User: Which surface of this bacterial EthD domain-containing protein does the nanobody cover?

Target: MAKSLLIALTSPASANSVEDFTTWYEETHIPEIRAVIPSVTEVSRYVLASVGNAGNDLPRFLAVYEIDDADPTAAEAALGAAMGAGQLTMTAALDGTVNPPVLQFFRGI

Starting nanobody: QVQLQESGGGLVQAGGSLRLSCAASGRSVSTFAMGWFRQAPGKEREFVAAVFGNGGFTYNADSVKGRFTISRDNAKNTVSLQMNSLKPEDTAVYYCAAFIKDRDTRKWRNYWGQGTQVTVSS

Predicted starting complex, target first:
Amino acid sequence: MAKSLLIALTSPASANSVEDFTTWYEETHIPEIRAVIPSVTEVSRYVLASVGNAGNDLPRFLAVYEIDDADPTAAEAALGAAMGAGQLTMTAALDGTVNPPVLQFFRGI
Amino acid sequence: QVQLQESGGGLVQAGGSLRLSCAASGRSVSTFAMGWFRQAPGKEREFVAAVFGNGGFTYNADSVKGRFTISRDNAKNTVSLQMNSLKPEDTAVYYCAAFIKDRDTRKWRNYWGQGTQVTVSS
């Protein structure tokens, strides 16, 4: 069981963007997050399994970043700083409006 | 599916320099995060530096900022760590790491080398 987690819920900009979104996520985004948060030890990806996506037809994806630090405060600060400085590569294939990204840190209990 | 081999460790005086190298085989790592970690006796393994992409994006731990430089040669499938202004506190086994999606488990995780000893004498 990881000491803490970052979870990210995201959607592609459209059904037609799923391939570009997935390529960006796996080949660019996950490596960048790992470099910004070096305490990340594993990452897993999931797709929403419900019959009919909640709220709309866009797919919804979950990334779970396992963090080897019981206090994720430093990781949260590093991610916020990188985002504010424009250091993360973005893509037009990421939906920022209909199903915007949700990023949350969790401590193990 | 990936094997990592470190080289370049050794004994050096404080204030000196060393360059570590890590050769990857079995799989191209050009698009993955590569990095260096170190472990002193009785301590947990700690992050030193990471590089992502075709040699652009790097991060360093605060303890080595301004002294260590990580770089990558994608044509040789290698990553290097230039260590300058070495201090006795830098004495440790240095491990190369590649952060890669494991095809069997479909999880990204670190693959580790065997380590190379760096000893900094005062």

Model: It covers a helical stretch around Glu26 to Val36, the neighboring strand at Glu42 and Val43, and nearby loops. Numbering is sequential along each chain, without an antibody scheme. All structures and binding outcomes here are computed predictions, not measurements.

User: Each candidate alters the incumbent, the best nanobody so far. One puts valine in place of Ala33 in CDR1, which touches target Pro31, and isoleucine in place of Phe52 in CDR2, which touches target Thr28, Pro31 and Glu32. Would this mature affinity?

Model: Yes, predicted affinity improves, and both substitutions enter the incumbent. Val33 keeps Pro31, while Ile52 keeps Pro31 and Glu32 but releases Thr28. Branched aliphatic groups may fit around the proline better, though neither substitution can be credited alone.

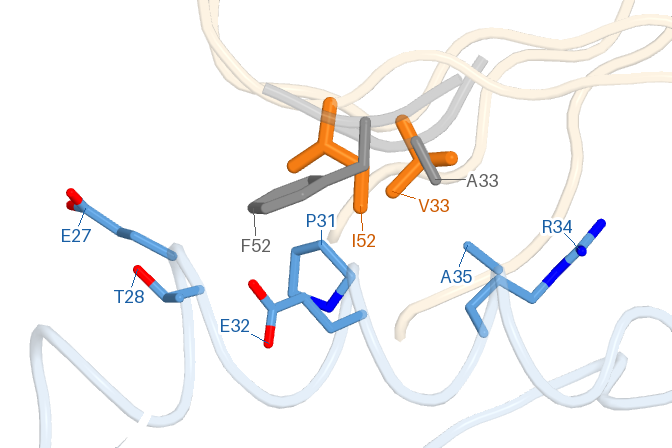
Valine at 33 and isoleucine at 52 near target Pro31 and Glu32, with old side chains gray, new ones orange and target residues blue. Throughout, dashed lines are the polar contacts of just the one model drawn; the description keeps to bonds found in a majority of the models.

User: In CDR3, Lys101 forms a salt bridge with target Glu26. Trp108 lies against target Glu26, Ile30, Val43 and Arg45, with a backbone hydrogen bond to Val43. Classify glutamate in place of Lys101 with methionine in place of Trp108: enhancing, neutral or detrimental?

Model: Strongly detrimental in the prediction, with no reliable pose. Glutamate probably repels Glu26, and methionine lacks a broad ring.

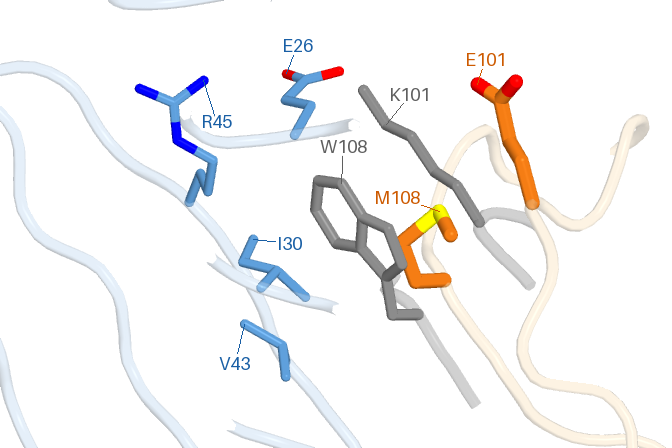
Glutamate at 101 and methionine at 108, laid onto the earlier pose beside target Glu26, Ile30 and Val43.

User: Is the interaction likely reinforced by glycine in place of Ile52, on target Pro31 and Glu32, and arginine in place of Lys101, paired with Glu26?

Model: No, likely much undermined, and docking becomes uncertain. Arginine keeps the charge, so I suspect the packing lost with glycine, though arginine's shape could also matter.

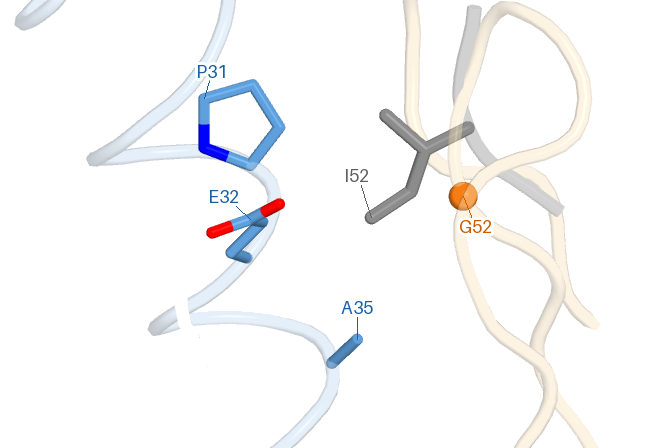
Glycine at 52 near target Pro31 and Glu32.

User: CDR3's Phe99 rests on target Arg34 and Val43, and Asn110 hydrogen-bonds to Arg34. Would lysine in place of Phe99 and leucine in place of Asn110 mature affinity?

Model: No, predicted affinity erodes sharply, and no dependable complex emerges. Lysine may repel Arg34, and leucine's side chain cannot hydrogen-bond.

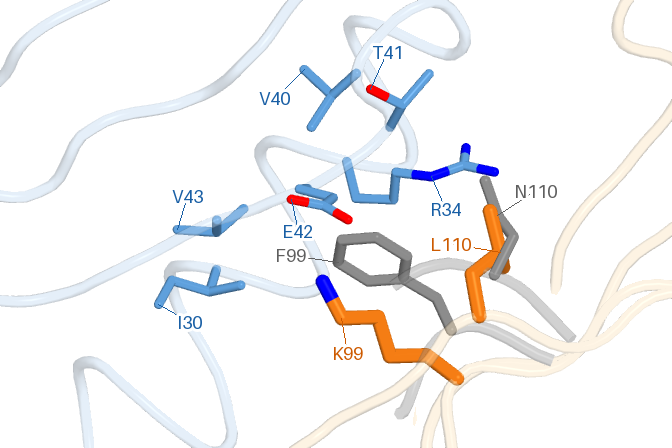
Lysine at 99 and leucine at 110, laid onto the earlier pose near target Arg34 and Val43.

User: How would you classify alanine in place of Lys101, Glu26's partner, with tyrosine in place of Trp108, over target Ile30 and Val43?

Model: Predicted to be very detrimental, without a trustworthy pose. Alanine forfeits the salt bridge, and tyrosine's hydroxyl may suit that hydrophobic patch poorly.

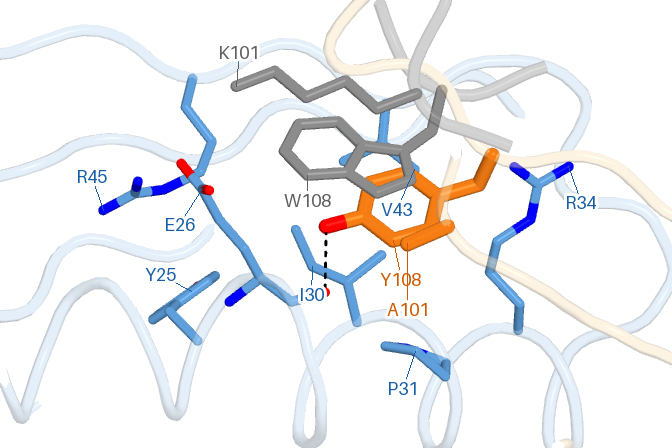
Alanine at 101 and tyrosine at 108 near target Glu26, Ile30 and Val43.

User: Take methionine in place of Ile52, on target Pro31 and Glu32; serine in place of Lys107, salt-bridged to target Glu42; and lysine in place of Arg109, which grazes target Thr41 and Glu42. Is the interaction reinforced?

Model: No, likely badly undermined, with the nanobody's placement unresolved. Losing the Glu42 salt bridge is a plausible cause, as is methionine's flexibility.

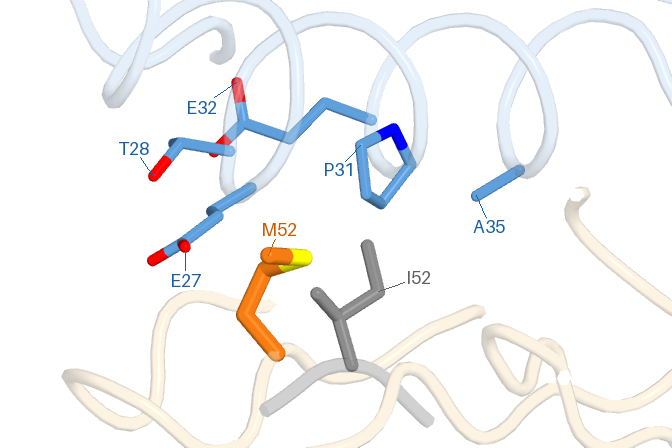
Methionine at 52 near target Pro31 and Glu32.

User: Would aspartate in place of Phe99 and tyrosine in place of Trp108, which both touch target Val43, mature affinity?

Model: No, modeled affinity falls steeply, and the pose is doubtful. Aspartate could complement target Arg34, but that apparently cannot offset making both positions more polar.

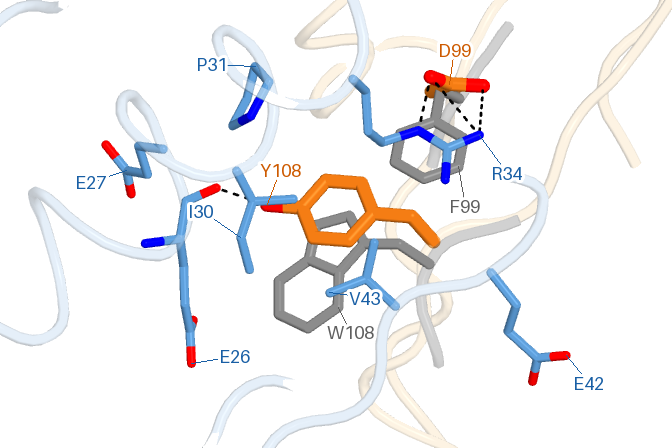
Aspartate at 99 and tyrosine at 108 near target Ile30, Arg34 and Val43.

User: Classify asparagine in place of Val33 and leucine in place of Ile52, both on target Pro31, plus methionine in place of Phe99, on Arg34 and Val43.

Model: Severely detrimental by prediction, with no settled pose. Leucine and methionine remain hydrophobic, so shape may matter, or asparagine may be too polar beside the proline.

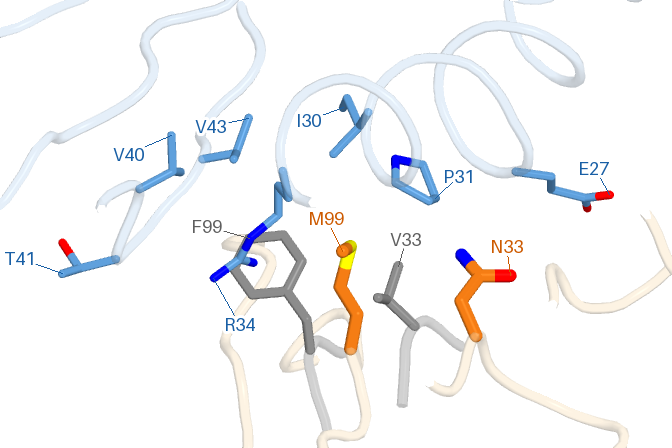
Asparagine at 33 and methionine at 99 near target Pro31, Arg34 and Val43.

User: CDR2's Tyr59 covers target Ala35 and Val36. Is binding reinforced by valine in place of Tyr59, lysine in place of Arg109, at the edge of Glu42, and arginine in place of Asn110, Arg34's partner?

Model: No, likely undermined. Val59 reaches only Ala35, although the binder's Phe57 picks up nearby contacts. Lys109 touches Glu42, and Arg110 makes a backbone hydrogen bond with target Thr41 but brings positive charge close to Arg34. That repulsion may outweigh the gains.

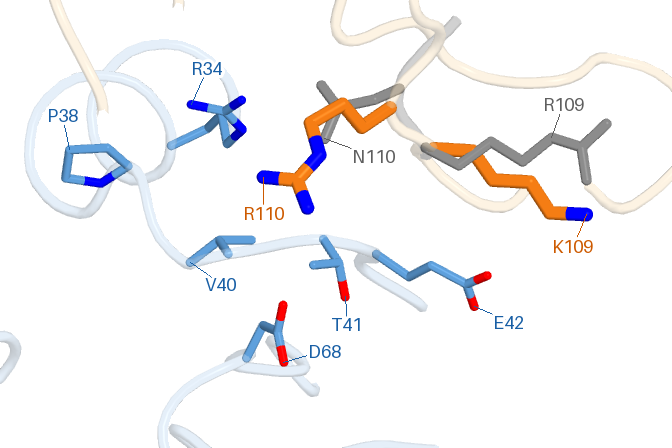
Lysine at 109 and arginine at 110 near target Arg34, Thr41 and Glu42.

User: Would affinity mature with methionine in place of Tyr59, threonine in place of Phe99 and valine in place of Trp108, changing the rings on target Ala35, Arg34 and Ile30, respectively?

Model: No, it is predicted to erode greatly, leaving no credible pose. The smaller side chains probably leave too much surface uncovered.

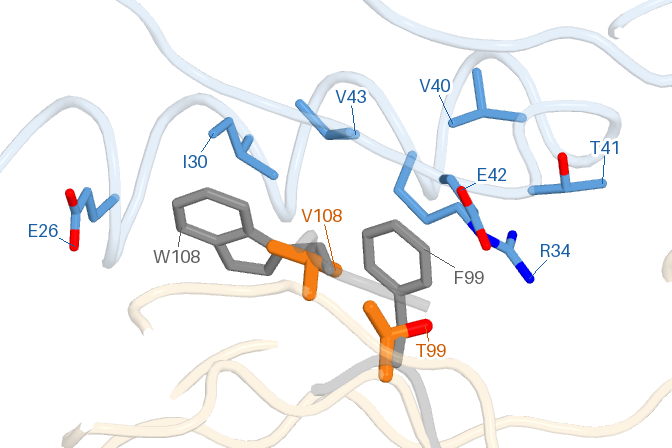
Threonine at 99 and valine at 108, laid onto the earlier pose near target Ile30, Arg34 and Val43.

User: Classify asparagine in place of Phe57, which has no stable target contact in the incumbent, with phenylalanine in place of Trp108, on Glu26, Ile30, Val43 and Arg45.

Model: Strongly enhancing in the prediction, so both join the incumbent. Phe108 gives up Arg45 but keeps the other contacts and the backbone bond, while binder Lys101 now also packs against Glu26. A compact ring without tyrosine's hydroxyl may fit best. Asn57 finds no lasting partner, yet removing an idle hydrophobic ring could contribute.

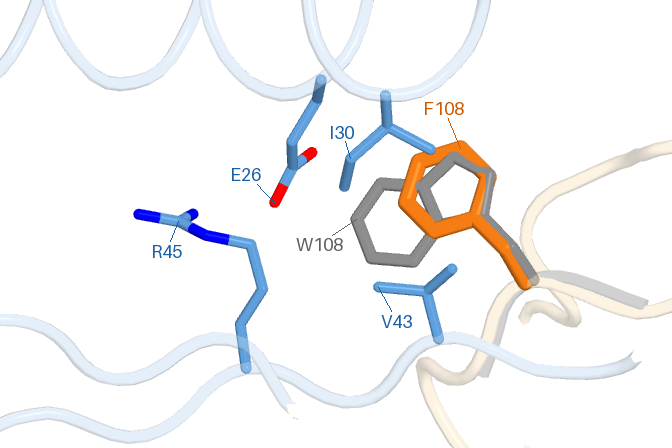
Phenylalanine at 108 near target Glu26, Ile30, Val43 and Arg45.

User: CDR2's Asn54 hydrogen-bonds to target Thr28, and Phe99 now spans target Arg34 and Thr41 to Val43. Do serine in place of Asn54 and lysine in place of Phe99 reinforce binding?

Model: No, they likely undermine it severely, and the pose becomes unreliable. Lysine at 99 again accompanies a collapse, suggesting it is the main problem.

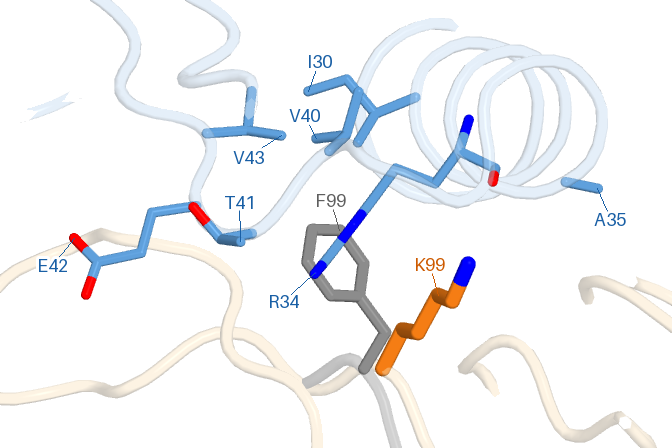
Lysine at 99 near target Arg34 and Val43.

User: Consider asparagine in place of Tyr59, now on Ala35; methionine in place of Phe99, between Arg34 and the strand; and tryptophan in place of Phe108, on Ile30 and Val43. Does affinity mature?

Model: No, computed affinity drops greatly. Asn59 hydrogen-bonds to Ala35's backbone and Trp108 regains Arg45, but Met99 shifts toward target Val40, losing Glu42 and Val43. The added contacts apparently cannot replace well-fitted rings.

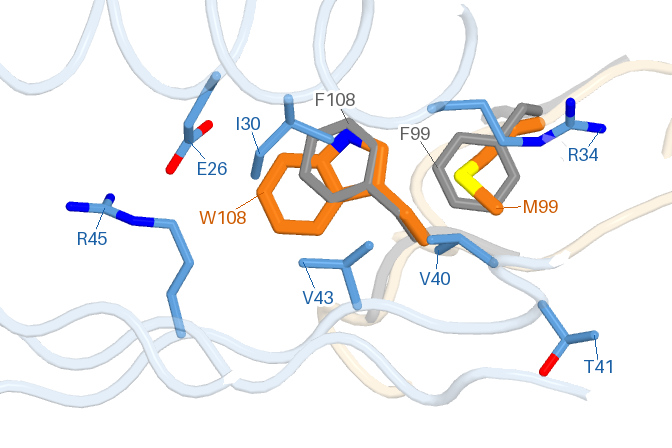
Methionine at 99 and tryptophan at 108 near target Arg34, Val40, Val43 and Arg45.

User: Classify tyrosine in place of both Phe99 and Phe108, which share target Val43.

Model: Highly detrimental as modeled, with no convincing pose. Only hydroxyls are added, so at least one site probably lacks room or a polar partner for them.

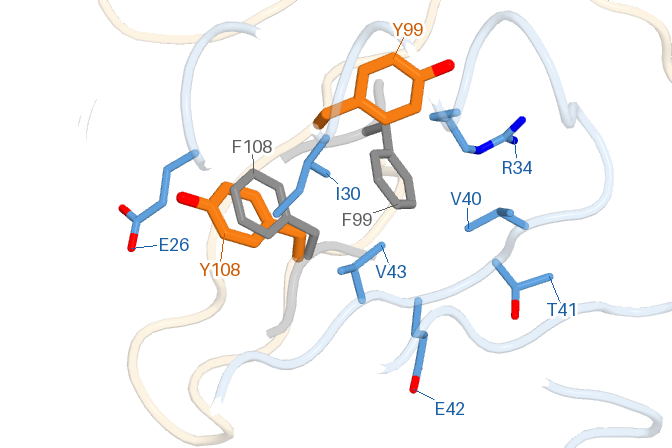
Tyrosines at 99 and 108 near target Ile30, Arg34 and Val43.

User: Is binding reinforced by serine in place of Thr31, which brushes target Glu27 and Pro31, asparagine in place of Tyr59, on Ala35, and glutamate in place of Arg109, skimming Thr41 and Glu42?

Model: No, likely much undermined. The pose shifts: Ser31 has no persistent contact, Asn59 moves to target Gln87, Glu109 just reaches Arg34, and binder Ile52 leaves Pro31. Repulsion from Glu42 and the missing ring at 59 may both contribute.

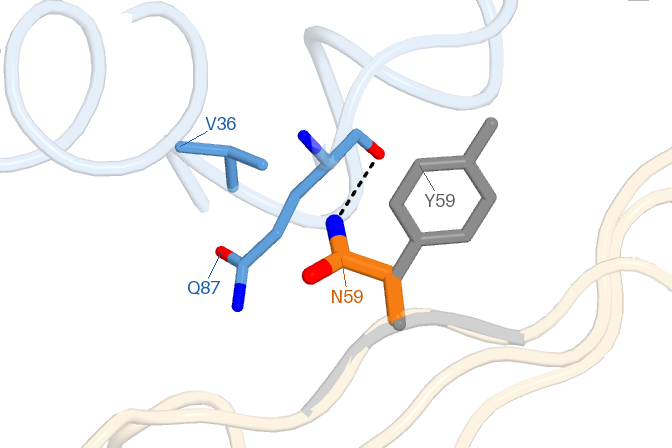
Asparagine at 59 near target Val36 and Gln87, with the old binder laid onto the new pose.

User: Would affinity mature with alanine in place of Val33, on target Pro31 and Arg34, arginine in place of Asn54, bonded to Thr28, and phenylalanine in place of Tyr59, on Ala35?

Model: Yes, it is predicted to mature, and all three are kept. Ala33 retains Pro31, Arg54 forms a salt bridge with target Glu27, Phe59 covers Glu32, Ala35 and Val36, and binder Asn57 hydrogen-bonds to Glu32. The new charge pair and broader packing plausibly help, despite Phe99 losing Thr41 and Glu42.

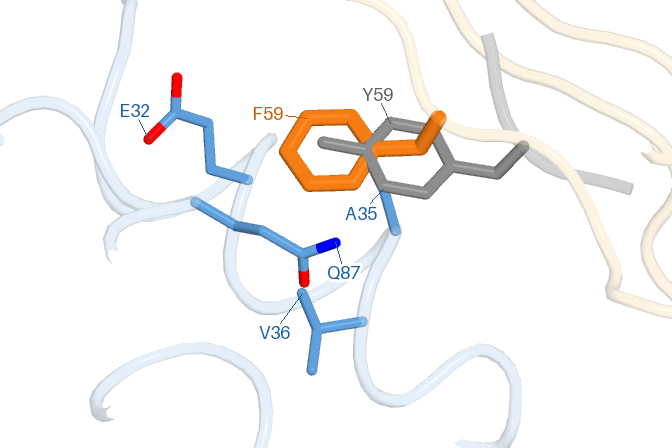
Phenylalanine at 59 near target Glu32, Ala35 and Val36.

User: Which design is best overall?

Model: That one, with a confidently modeled interface and far better predicted binding than the start. It carries Ile52, Arg54, Asn57, Phe59 and Phe108, with Ala33 restored.

Final nanobody: QVQLQESGGGLVQAGGSLRLSCAASGRSVSTFAMGWFRQAPGKEREFVAAVIGRGGNTFNADSVKGRFTISRDNAKNTVSLQMNSLKPEDTAVYYCAAFIKDRDTRKFRNYWGQGTQVTVSS

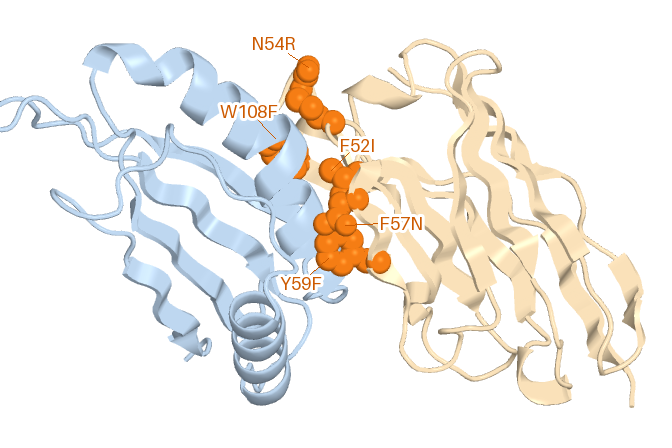
The final complex, with target pale blue, binder pale orange and side chains that differ from the start as orange spheres.

User: What does this target want from a binder?

Model: The predictions favor a hydrophobic center bordered by matched charges. Binder Phe99 and Phe108 cover target Ile30 and Val43, with a backbone bond from 108. Ile52 and a small nonpolar residue at 33 meet Pro31, while Phe59 covers Ala35 and Val36. Framework Phe37 and Phe47 rest on Arg34 and Pro38.

Around them, binder Arg54 pairs with target Glu27, Lys101 with Glu26, and Lys107 with Glu42 and Glu66. Neutral Asn110 and Asn57 hydrogen-bond to Arg34 and Glu32.

The predictions disfavor replacing Phe99, tyrosine or nonaromatic residues at 108, losing the ring at 59, removing the lysine salt bridges, and adding positive charge beside Arg34. Since substitutions always come in groups here, each preference remains an inference.